# Side-chain swaps in a minibinder for a Veillonella PHP domain-containing protein

The starting design is a helical minibinder of 65 residues, and modelling cannot place it on its target with any certainty. That target is a PHP domain-containing protein from Veillonella, possibly just one domain of it.

Target sequence: MAVDFHMHTTYSDGTMSPKALASLAYKRQVTTIAITDHDEIGGGVWLREHPVDGVTVVPGVEFSATFHGKDVHILGYAIDTANKRLLDYIRFFKEERRTRIIKMITKCQQAGYDVSVEDLMTTCGEHASYGRPHLARLLISKGYVADINEAFATVLHPKSPCYVPKFTAHPTDILDIIREAGGTSVLAHPVLIRNDAYVTELLDMAFDGMECYHPKQDEEATARYLTMAKERSLLISGGSDFHGIPHRYPSTLGEFLITPSMVSEFMRALGLRPGV

Starting binder: GSMADLSPEERKRLFKMKVFLRKMLQDYRPRLTKEDFNEILRMINEAQNQEDLVKTFRKMMRSPR

In silico complex, binder last:
């Protein structure tokens, strides 16, 4: 039996609906999951109302923050999805991200790319918490770039004339929102911050845990973050960061294996049984 | 930038965000000082772009007791 606490649906930048993703989890024997869409809770809420037999779904979200000019992601788990501050935050930043993406589409058009807001909405859906990955998929589909890596290295690079800065909350604001919603906060994939001094500064804030198991974290990085988490008595979590994008590892749920024993204290903190 | 630099769609979105923030401000009124309430209202009214509104939202989220 496997678990996975980090994945995305069409509510943000994943390619699978919440229903399809939960059905895949059942097929792959990943029996406890969290839907952690970018700045979005709708996928997990939908599955609570439309459960898939044999799959436990934890309410989740992946918030975006900025720290020392770096993108930082903060996961929230077992949150009260009716909490007013949480909903106000999500609604405000959904509109902010939509405004940002519309500006970027305008800049792409001025640079000669035949893309539109309608194209984006058709590709990604109205529920999406829009970001650069959505525009990247559109640029790929139109043949302007070969893959996500090329999109971010060229058209969507921060120095590109097509780029618009992302405005995010400070990490401590996000931690306060998760706490008010009764949730558990986790620093996502610390390797992607690419500065362990910044990771240390972030962990000095009131995080509950750290995502030590992630596909981008090799054996050495995993061991390093496990040590950091243990020294601080932080919960240890793990997730595949599955998006369902062709040619991107993992290609399916359960391929990046996480067992209940790897994350047992984290599961207990969420009110789950780690099992045998 | 200013309102004059915004596309029609950007202006529409800015207006929607101001309406949302004003409603939120009234909801949070009991948890705000009079000084903070007045300053946040001024920031909403004077906002010229998305950056101004994000700054306003950050202040509003940090101001309640």
């Amino acid at each position: 039996m496997a678990v996975d606490f980090h994945m995305h649906t069409t509510y943000s930048d994943g390619t699978m609906s919440p229903k399809a993703l939960a059905s895949l989890a059942y097929k792959r024997q990943v029996t406890t999951i969290a839907i952690t869409d970018h700045d979005e809770i709708g996928g997990g809420v939908w599955l609570r109302e439309h459960p898939v037999d044999g799959v436990t779904v934890v309410p989740g979200v992946e918030f975006s923050a900025t720290f020392h000019g770096k993108d930082v992601h903060i996961l929230g788990y077992a949150i009260d999805t009716a909490n007013k501050r949480l909903l106000d935050y999500i609604r405000f930043f959904k509109e902010e991200r939509r405004t940002r993406i519309i500006k970027m589409i305008t800049k792409c058009q001025q640079a000669g790319y035949d893309v539109s807001v309608e194209d984006l909405m058709t590709t990604c859906g109205e529920h999406a918490s829009y970001g650069r990955p959505h525009l990247a998929r559109l640029l790929i589909s139109k043949g302007y770039v070969a893959d996500i890596n090329e999109a971010f290295a060229t058209v969507l690079h921060p120095k590109s004339p097509c780029y618009v800065p992302k405005f995010t909350a400070h990490p401590t604001d996000i931690l306060d929102i998760i706490r008010e919603a009764g949730g558990t906060s986790v620093l996502a994939h610390p390797v992607l911050i690419r500065n362990d001094a910044y990771v240390t500064e972030l962990l000095d804030m009131a995080f509950d845990g750290m995502e030590c198991y992630h596909p981008k974290q090799d054996e050495e990085a995993t061991a390093r973050y496990l040590t950091m988490a243990k020294e601080r008595s932080l919960l240890i979590s793990g997730g595949s960061d599955f998006h369902g994008i062709p040619h991107r590892y993992p290609s399916t749920l359960g391929e990046f294996l996480i067992t209940p024993s790897m994350v047992s204290e984290f599961m207990r903190a969420l009110g789950l049984r780690p099992g045998v | 930038g200013s309102m004059a630099d915004l596309s029609p769609e950007e202006r529409k979105r800015l207006f929607k965000m101001k309406v949302f923030l004003r409603k939120m401000l009234q909801d949070y009124r009991p948890r705000l000082t009079k000084e903070d309430f007045n300053e946040i209202l001024r920031m909403i009214n004077e906002a010229q772009n998305q950056e101004d509104l994000v700054k306003t939202f950050r202040k509003m989220m940090r101001s309640p007791r």

All structures and binding changes described here come from computation, and none has been measured in the lab. Each step makes one or two swaps in the incumbent, the best design so far, and is judged against it. Swaps are always in the binder.

## 1. M61->F

The binder's M61, in helix 3, has no assignable contacts while the pose is uncertain. Applied to this binder, M61->F is predicted to be about neutral for binding the target. The phenylalanine variant has no dependable pose either, so there is no sign that trading a flexible hydrophobic side chain for a ring provides an anchor. M61 stays.

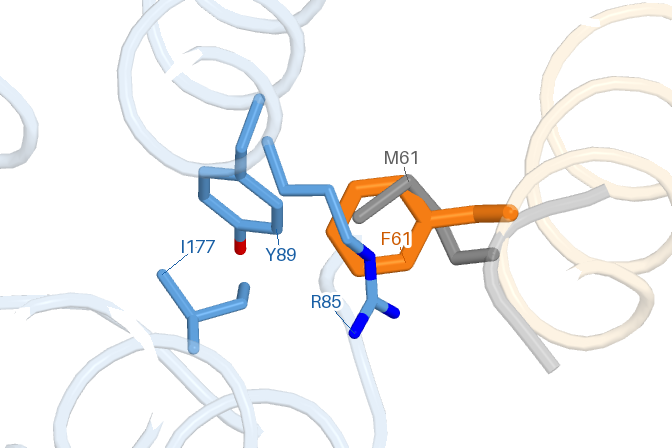
M61->F beside the target's R85, Y89 and I177, with the old side chain in gray, the new one in orange and target residues in blue. The close-ups each come from a single predicted structure, whose polar contacts are dashed; the text goes by what most predictions agree on, which may be fewer bonds.

## 2. E10->K and F57->W

This step reverses the charge of E10 in helix 1 and enlarges the ring of F57 in helix 3, neither of which has a known partner on the target. With both installed, the design is expected to prove an inferior binder. Its placement remains unresolved, so contacts cannot explain the loss, and neither swap can be blamed alone. Both are dropped.

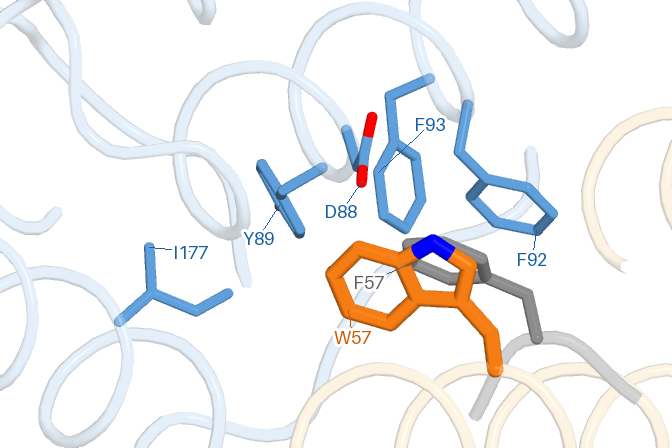
F57->W, shown with the target's D88, Y89, F92, F93 and I177.

## 3. L53->Q

L53 is a hydrophobic residue in helix 3, again with no reliable contacts to describe. As long as L53->Q is included, the binder is predicted to track the incumbent closely. The polar amide does not settle the pose, and a tie between two uncertain models says little about this position. The leucine is retained.

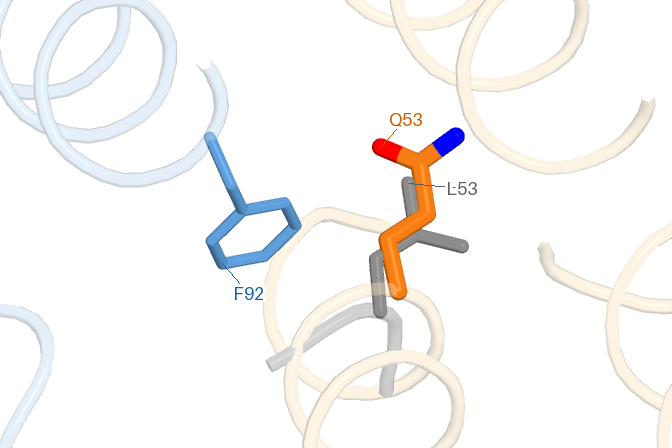
L53->Q next to the target's F92.

## 4. M17->H

M17 lies in helix 1, and what it touches in the starting design is unknown. The M17->H variant's computed affinity for the target decreases. Histidine is more rigid and polar than methionine and may be a poorer packing residue here, but there is no trustworthy pose to check that against. The starting design remains the incumbent.

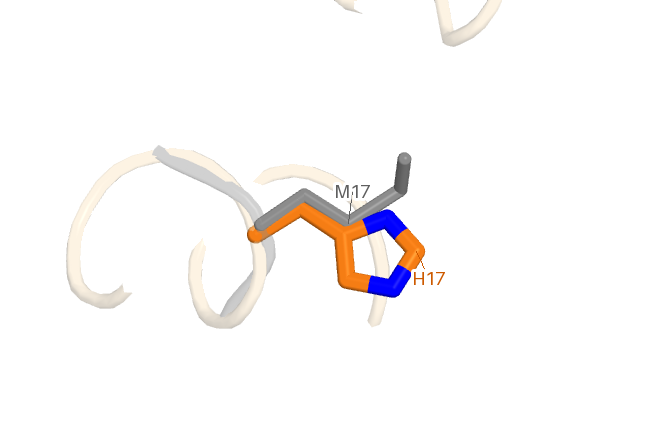
M17->H with the old binder laid onto the new pose, where no target residue is near enough to draw.

## 5. E9->A and R13->Q

E9 and R13 are charged residues a turn apart in helix 1, with no established target contacts. Swap in E9->A and R13->Q and the design ends up a stronger binder in the prediction.

It also takes on a defined pose. Q13 hydrogen-bonds to the target's E95, including its backbone, and to T99, while resting against R98, T99 and I102. A9 only grazes I102. A neutral amide can both donate and accept hydrogen bonds, and it may be more comfortable than arginine beside the target's positive R98. The swaps arrive together, however, so the credit cannot be divided. Both are carried forward.

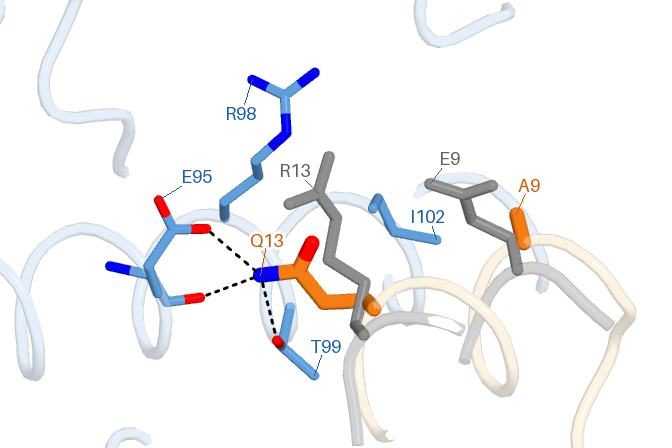
R13->Q and E9->A alongside the target's E95, R98, T99 and I102.

## 6. V54->R

V54, in helix 3, rests against the target's F92 and F167. Applied to this binder, V54->R is predicted to be beneficial for binding.

R54 gives up F92 but stays against F167, forms a salt bridge with the target's E96 and hydrogen-bonds to the backbone of its P165. Arginine probably suits this spot because its long stem can lie along a ring while its charged tip reaches an acid. Other contacts shift too: the binder's Q13, K16 and M61 pick up the target's R98, E95 and Y89 respectively, while its Q50 and E51 leave F167 and its F57 leaves F93. R54 joins the incumbent.

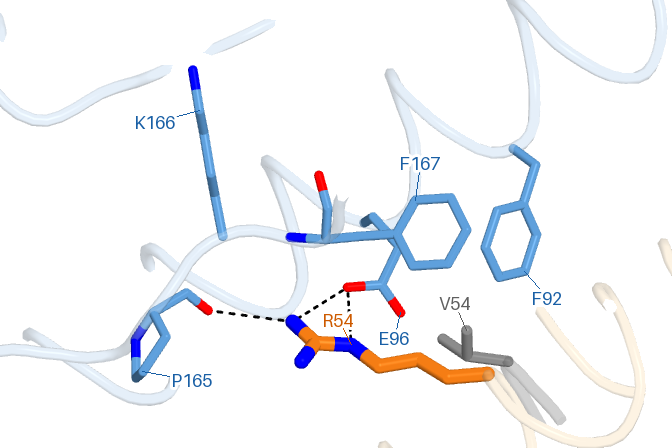
V54->R among the target's F92, E96, P165, K166 and F167.

## 7. F57->E

The binder's F57 sits in helix 3 against an aromatic cluster on the target, made of Y89, F92 and F167. With F57->E installed, the design is expected to prove a far inferior binder. The model can no longer place it reliably. The likely cause is the loss of a large nonpolar ring, compounded by the cost of putting a carboxylate among aromatic side chains. F57 stays.

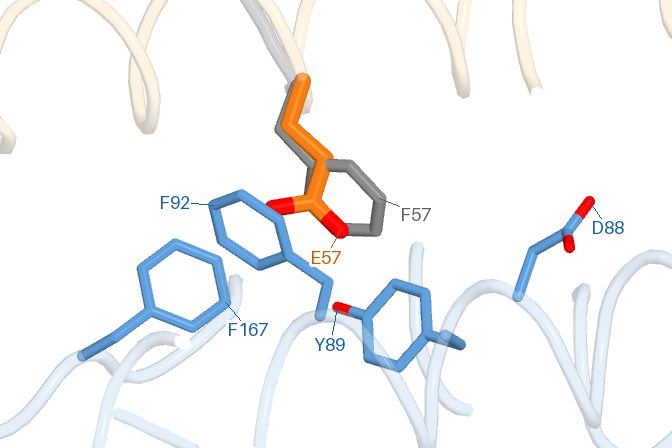
F57->E with the variant laid onto the earlier design's pose, near the target's D88, Y89, F92 and F167.

## 8. R54->E

R54 in helix 3 pairs with the target's E96, lies along F167 and bonds to the P165 backbone. As long as R54->E is included, the binder is predicted to underperform the incumbent. E54 still touches E96 and F167, but the backbone bond is gone and like charges face each other in place of the salt bridge. Together with the valine result, this suggests that the positive tip matters beyond simply filling the space. Arginine is kept.

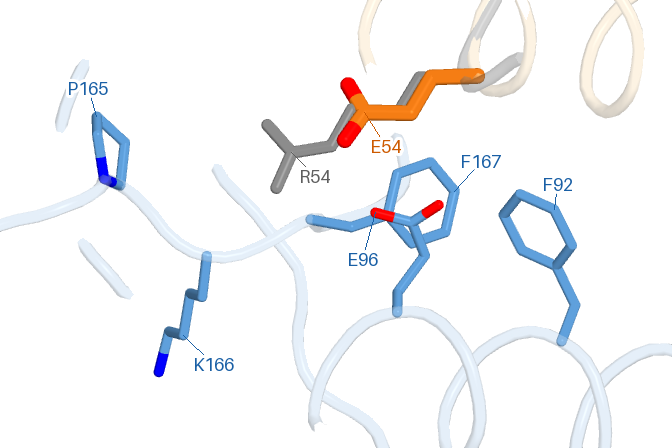
R54->E, shown with the target's F92, E96, P165, K166 and F167.

## 9. F20->K

F20, in helix 1, leans on the target's R91 and F92. The F20->K variant's modelled affinity for the target falls sharply, and its pose becomes uncertain. Lysine offers no flat ring to set against F92 and would bring a positive charge close to R91, either of which could account for the drop. The swap is discarded.

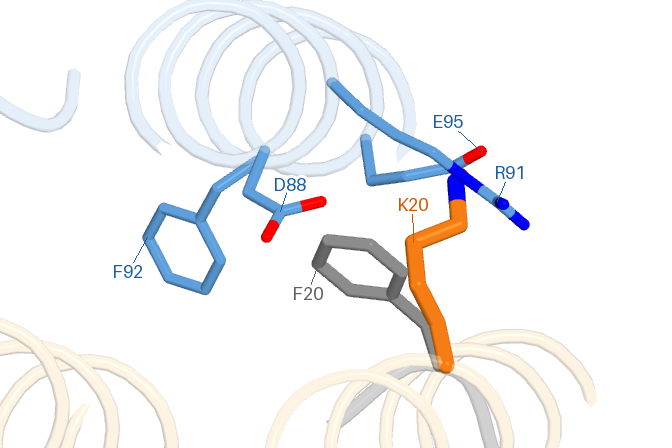
F20->K with the variant laid onto the earlier design's pose, beside the target's D88, R91, F92 and E95.

## 10. E10->R

E10, near the start of helix 1, lies against the target's K103. Swap in E10->R and the design ends up a weaker binder by prediction. R10 also touches K103, but the binder's nearby Q13 loses its hydrogen bond to the E95 backbone and its packing against R98 and T99. A bulky cation beside the target's lysine plausibly unsettles this end of the helix. The incumbent is unchanged.

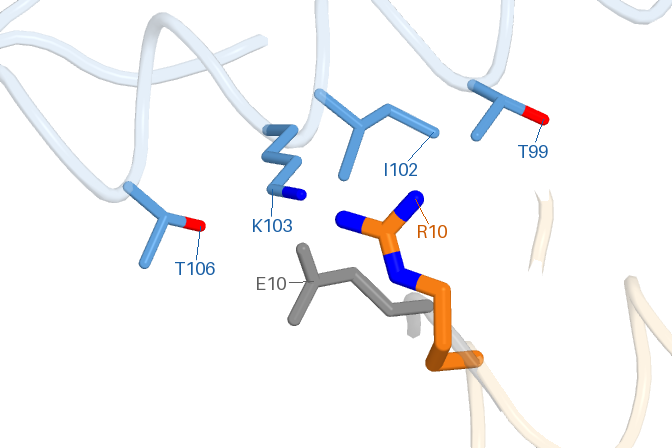
E10->R near the target's T99, I102, K103 and T106.

## 11. F57->V

The ring of F57 in helix 3 contacts the target's Y89, F92 and F167. Applied to this binder, F57->V is predicted to be highly detrimental to binding. As with glutamate, no dependable pose survives. Valine is nonpolar, so added charge cannot be the whole story at this position. It is probably too short to span the aromatic cluster, and its branched shape is less favorable in a helix. Phenylalanine remains.

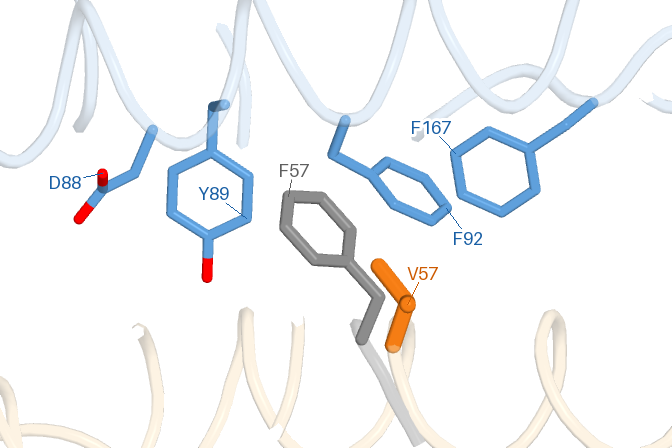
F57->V with the target's D88, Y89, F92 and F167.

## 12. E10->L

The target partner of E10 in helix 1 is still K103. With E10->L installed, the design is expected to prove a far superior binder.

The contacts hardly explain a gain this large. L10 touches the same lysine, and the only other change is that the binder's R62 no longer rests against the target's D173. Leucine may lie better along the hydrocarbon stem of K103 than either glutamate or arginine, and it is a good helix former. L10 is carried forward.

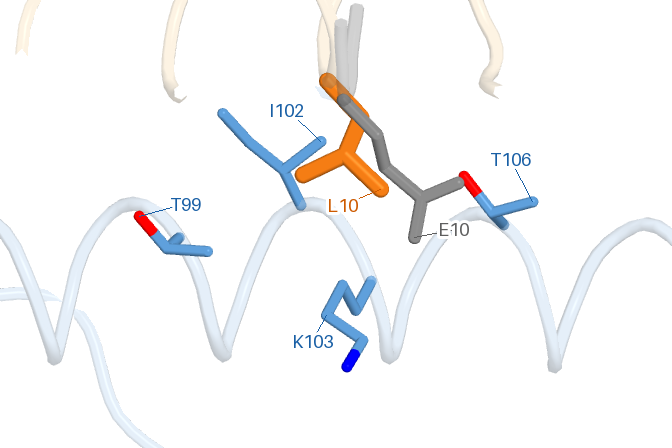
E10->L beside the target's T99, I102, K103 and T106.

## 13. R58->Y

R58, in helix 3, touches the target's F167 and hydrogen-bonds to the backbone of T168 in the same loop. As long as R58->Y is included, the binder is predicted to perform much like the incumbent. Y58 keeps F167 and adds packing against D173, but gives up the T168 bond. The binder's R54 also loses its bond to P165, and its F57 loses touch with F167. Gains and losses appear to cancel, and R58 stays.

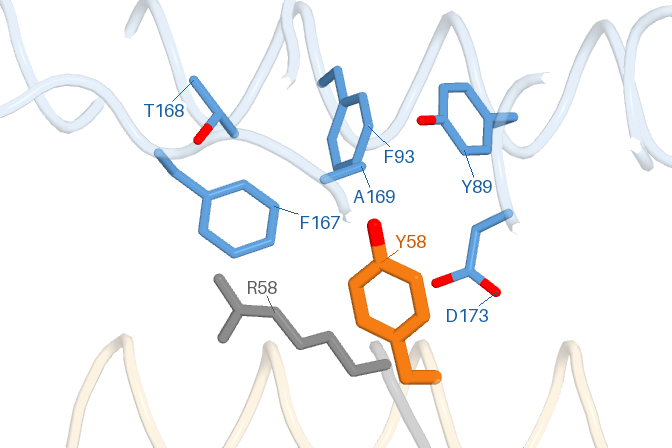
R58->Y among the target's Y89, F93, F167, T168, A169 and D173.

## 14. L10->W and R62->Q

L10 in helix 1 rests on the target's K103, while R62 in helix 3 forms a salt bridge with its D173. With L10->W and R62->Q together, the variant's computed affinity decreases greatly. W10 reaches T99 as well as K103, whereas Q62 only brushes D173 and cannot form the ion pair. The lost salt bridge, an oversized ring at position 10, or both could be responsible. Neither swap is kept.

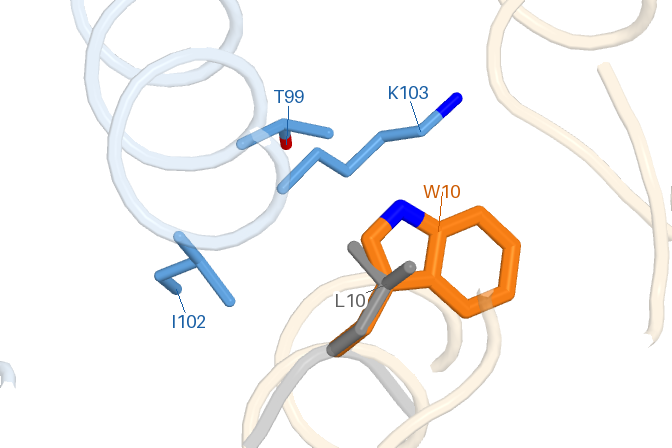
L10->W next to the target's T99, I102 and K103.

## 15. P64->L

P64 sits in the tail after helix 3 and makes no lasting contact with the target. Swap in P64->L and the design ends up a stronger predicted binder.

L64 settles against the target's R85. The binder's Y28 now meets D88, and its R62 regains packing against D173. In exchange, R54 loses the P165 bond, R58 leaves F167, and M61 stops packing against R85. Leucine probably covers the nonpolar stem of R85, and removing proline may free the tail to get there. L64 joins the incumbent.

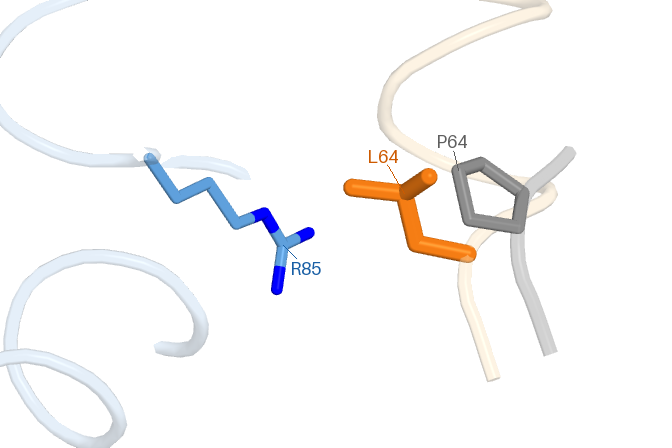
P64->L beside the target's R85.

## 16. F57->L

F57 in helix 3 now lies against the target's Y89 and F92. Applied to this binder, F57->L is predicted to be very damaging to binding.

L57 holds F92 but loses Y89. The binder's M61 also slips off Y89, and its Y28 and R62 stop packing against D88 and D173. New contacts from K16 to the target's E95, from M61 to R85, and a salt bridge from R58 to D173 evidently do not compensate. With glutamate, valine and leucine all faring much worse, the position seems to need the breadth of a ring. F57 is retained.

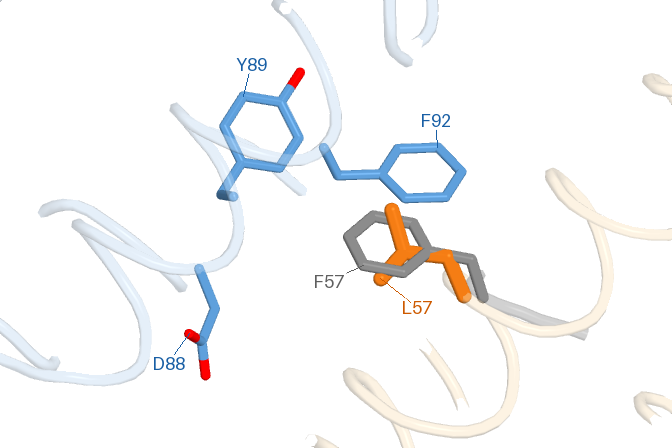
F57->L with the target's D88, Y89 and F92.

## What this target wants from a binder

The best design overall comes from step 15 and carries E9->A, E10->L, R13->Q, V54->R and P64->L. It is predicted to bind far better than the start, and its interface is modelled with confidence.

Final binder: GSMADLSPALRKQLFKMKVFLRKMLQDYRPRLTKEDFNEILRMINEAQNQEDLRKTFRKMMRSLR

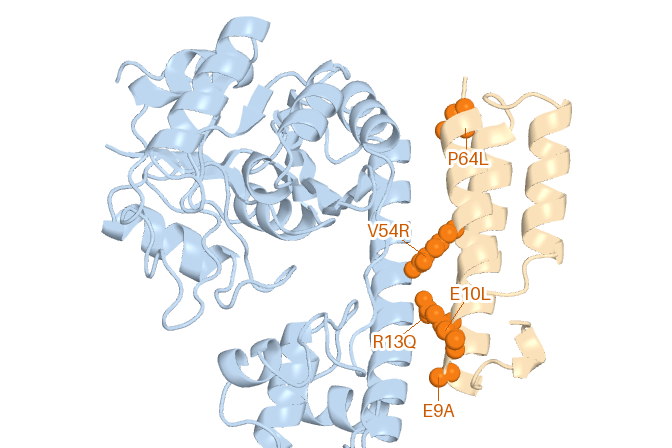
The whole final complex, with the target in pale blue, the binder in pale orange and side chains that differ from the start as orange spheres.

The predictions favor a hydrophobic center built around the target's F92, with phenylalanine at binder position 57 spanning Y89 and F92, and at position 20 meeting R91 and F92. The binder's M17 and L21 also cover F92, and its M61 covers Y89.

Around that center, they favor arginine at 54 to pair with the target's E96, and leucines at 10 and 64 against K103 and R85. Glutamine at 13 bonds to E95, though its benefit is seen only together with alanine at 9. The final model also has salt bridges from the binder's K16, D27, R31 and R62 to the target's E95, K84, E180 and D173 respectively, none tested by a single swap. Position 58 accepts arginine or tyrosine about equally.

The predictions argue against smaller or charged replacements for F57, lysine at 20, an acid at 54 facing E96, and arginine at 10 beside K103. Histidine at 17 is disfavored on less certain evidence, as that comparison lacks a reliable pose.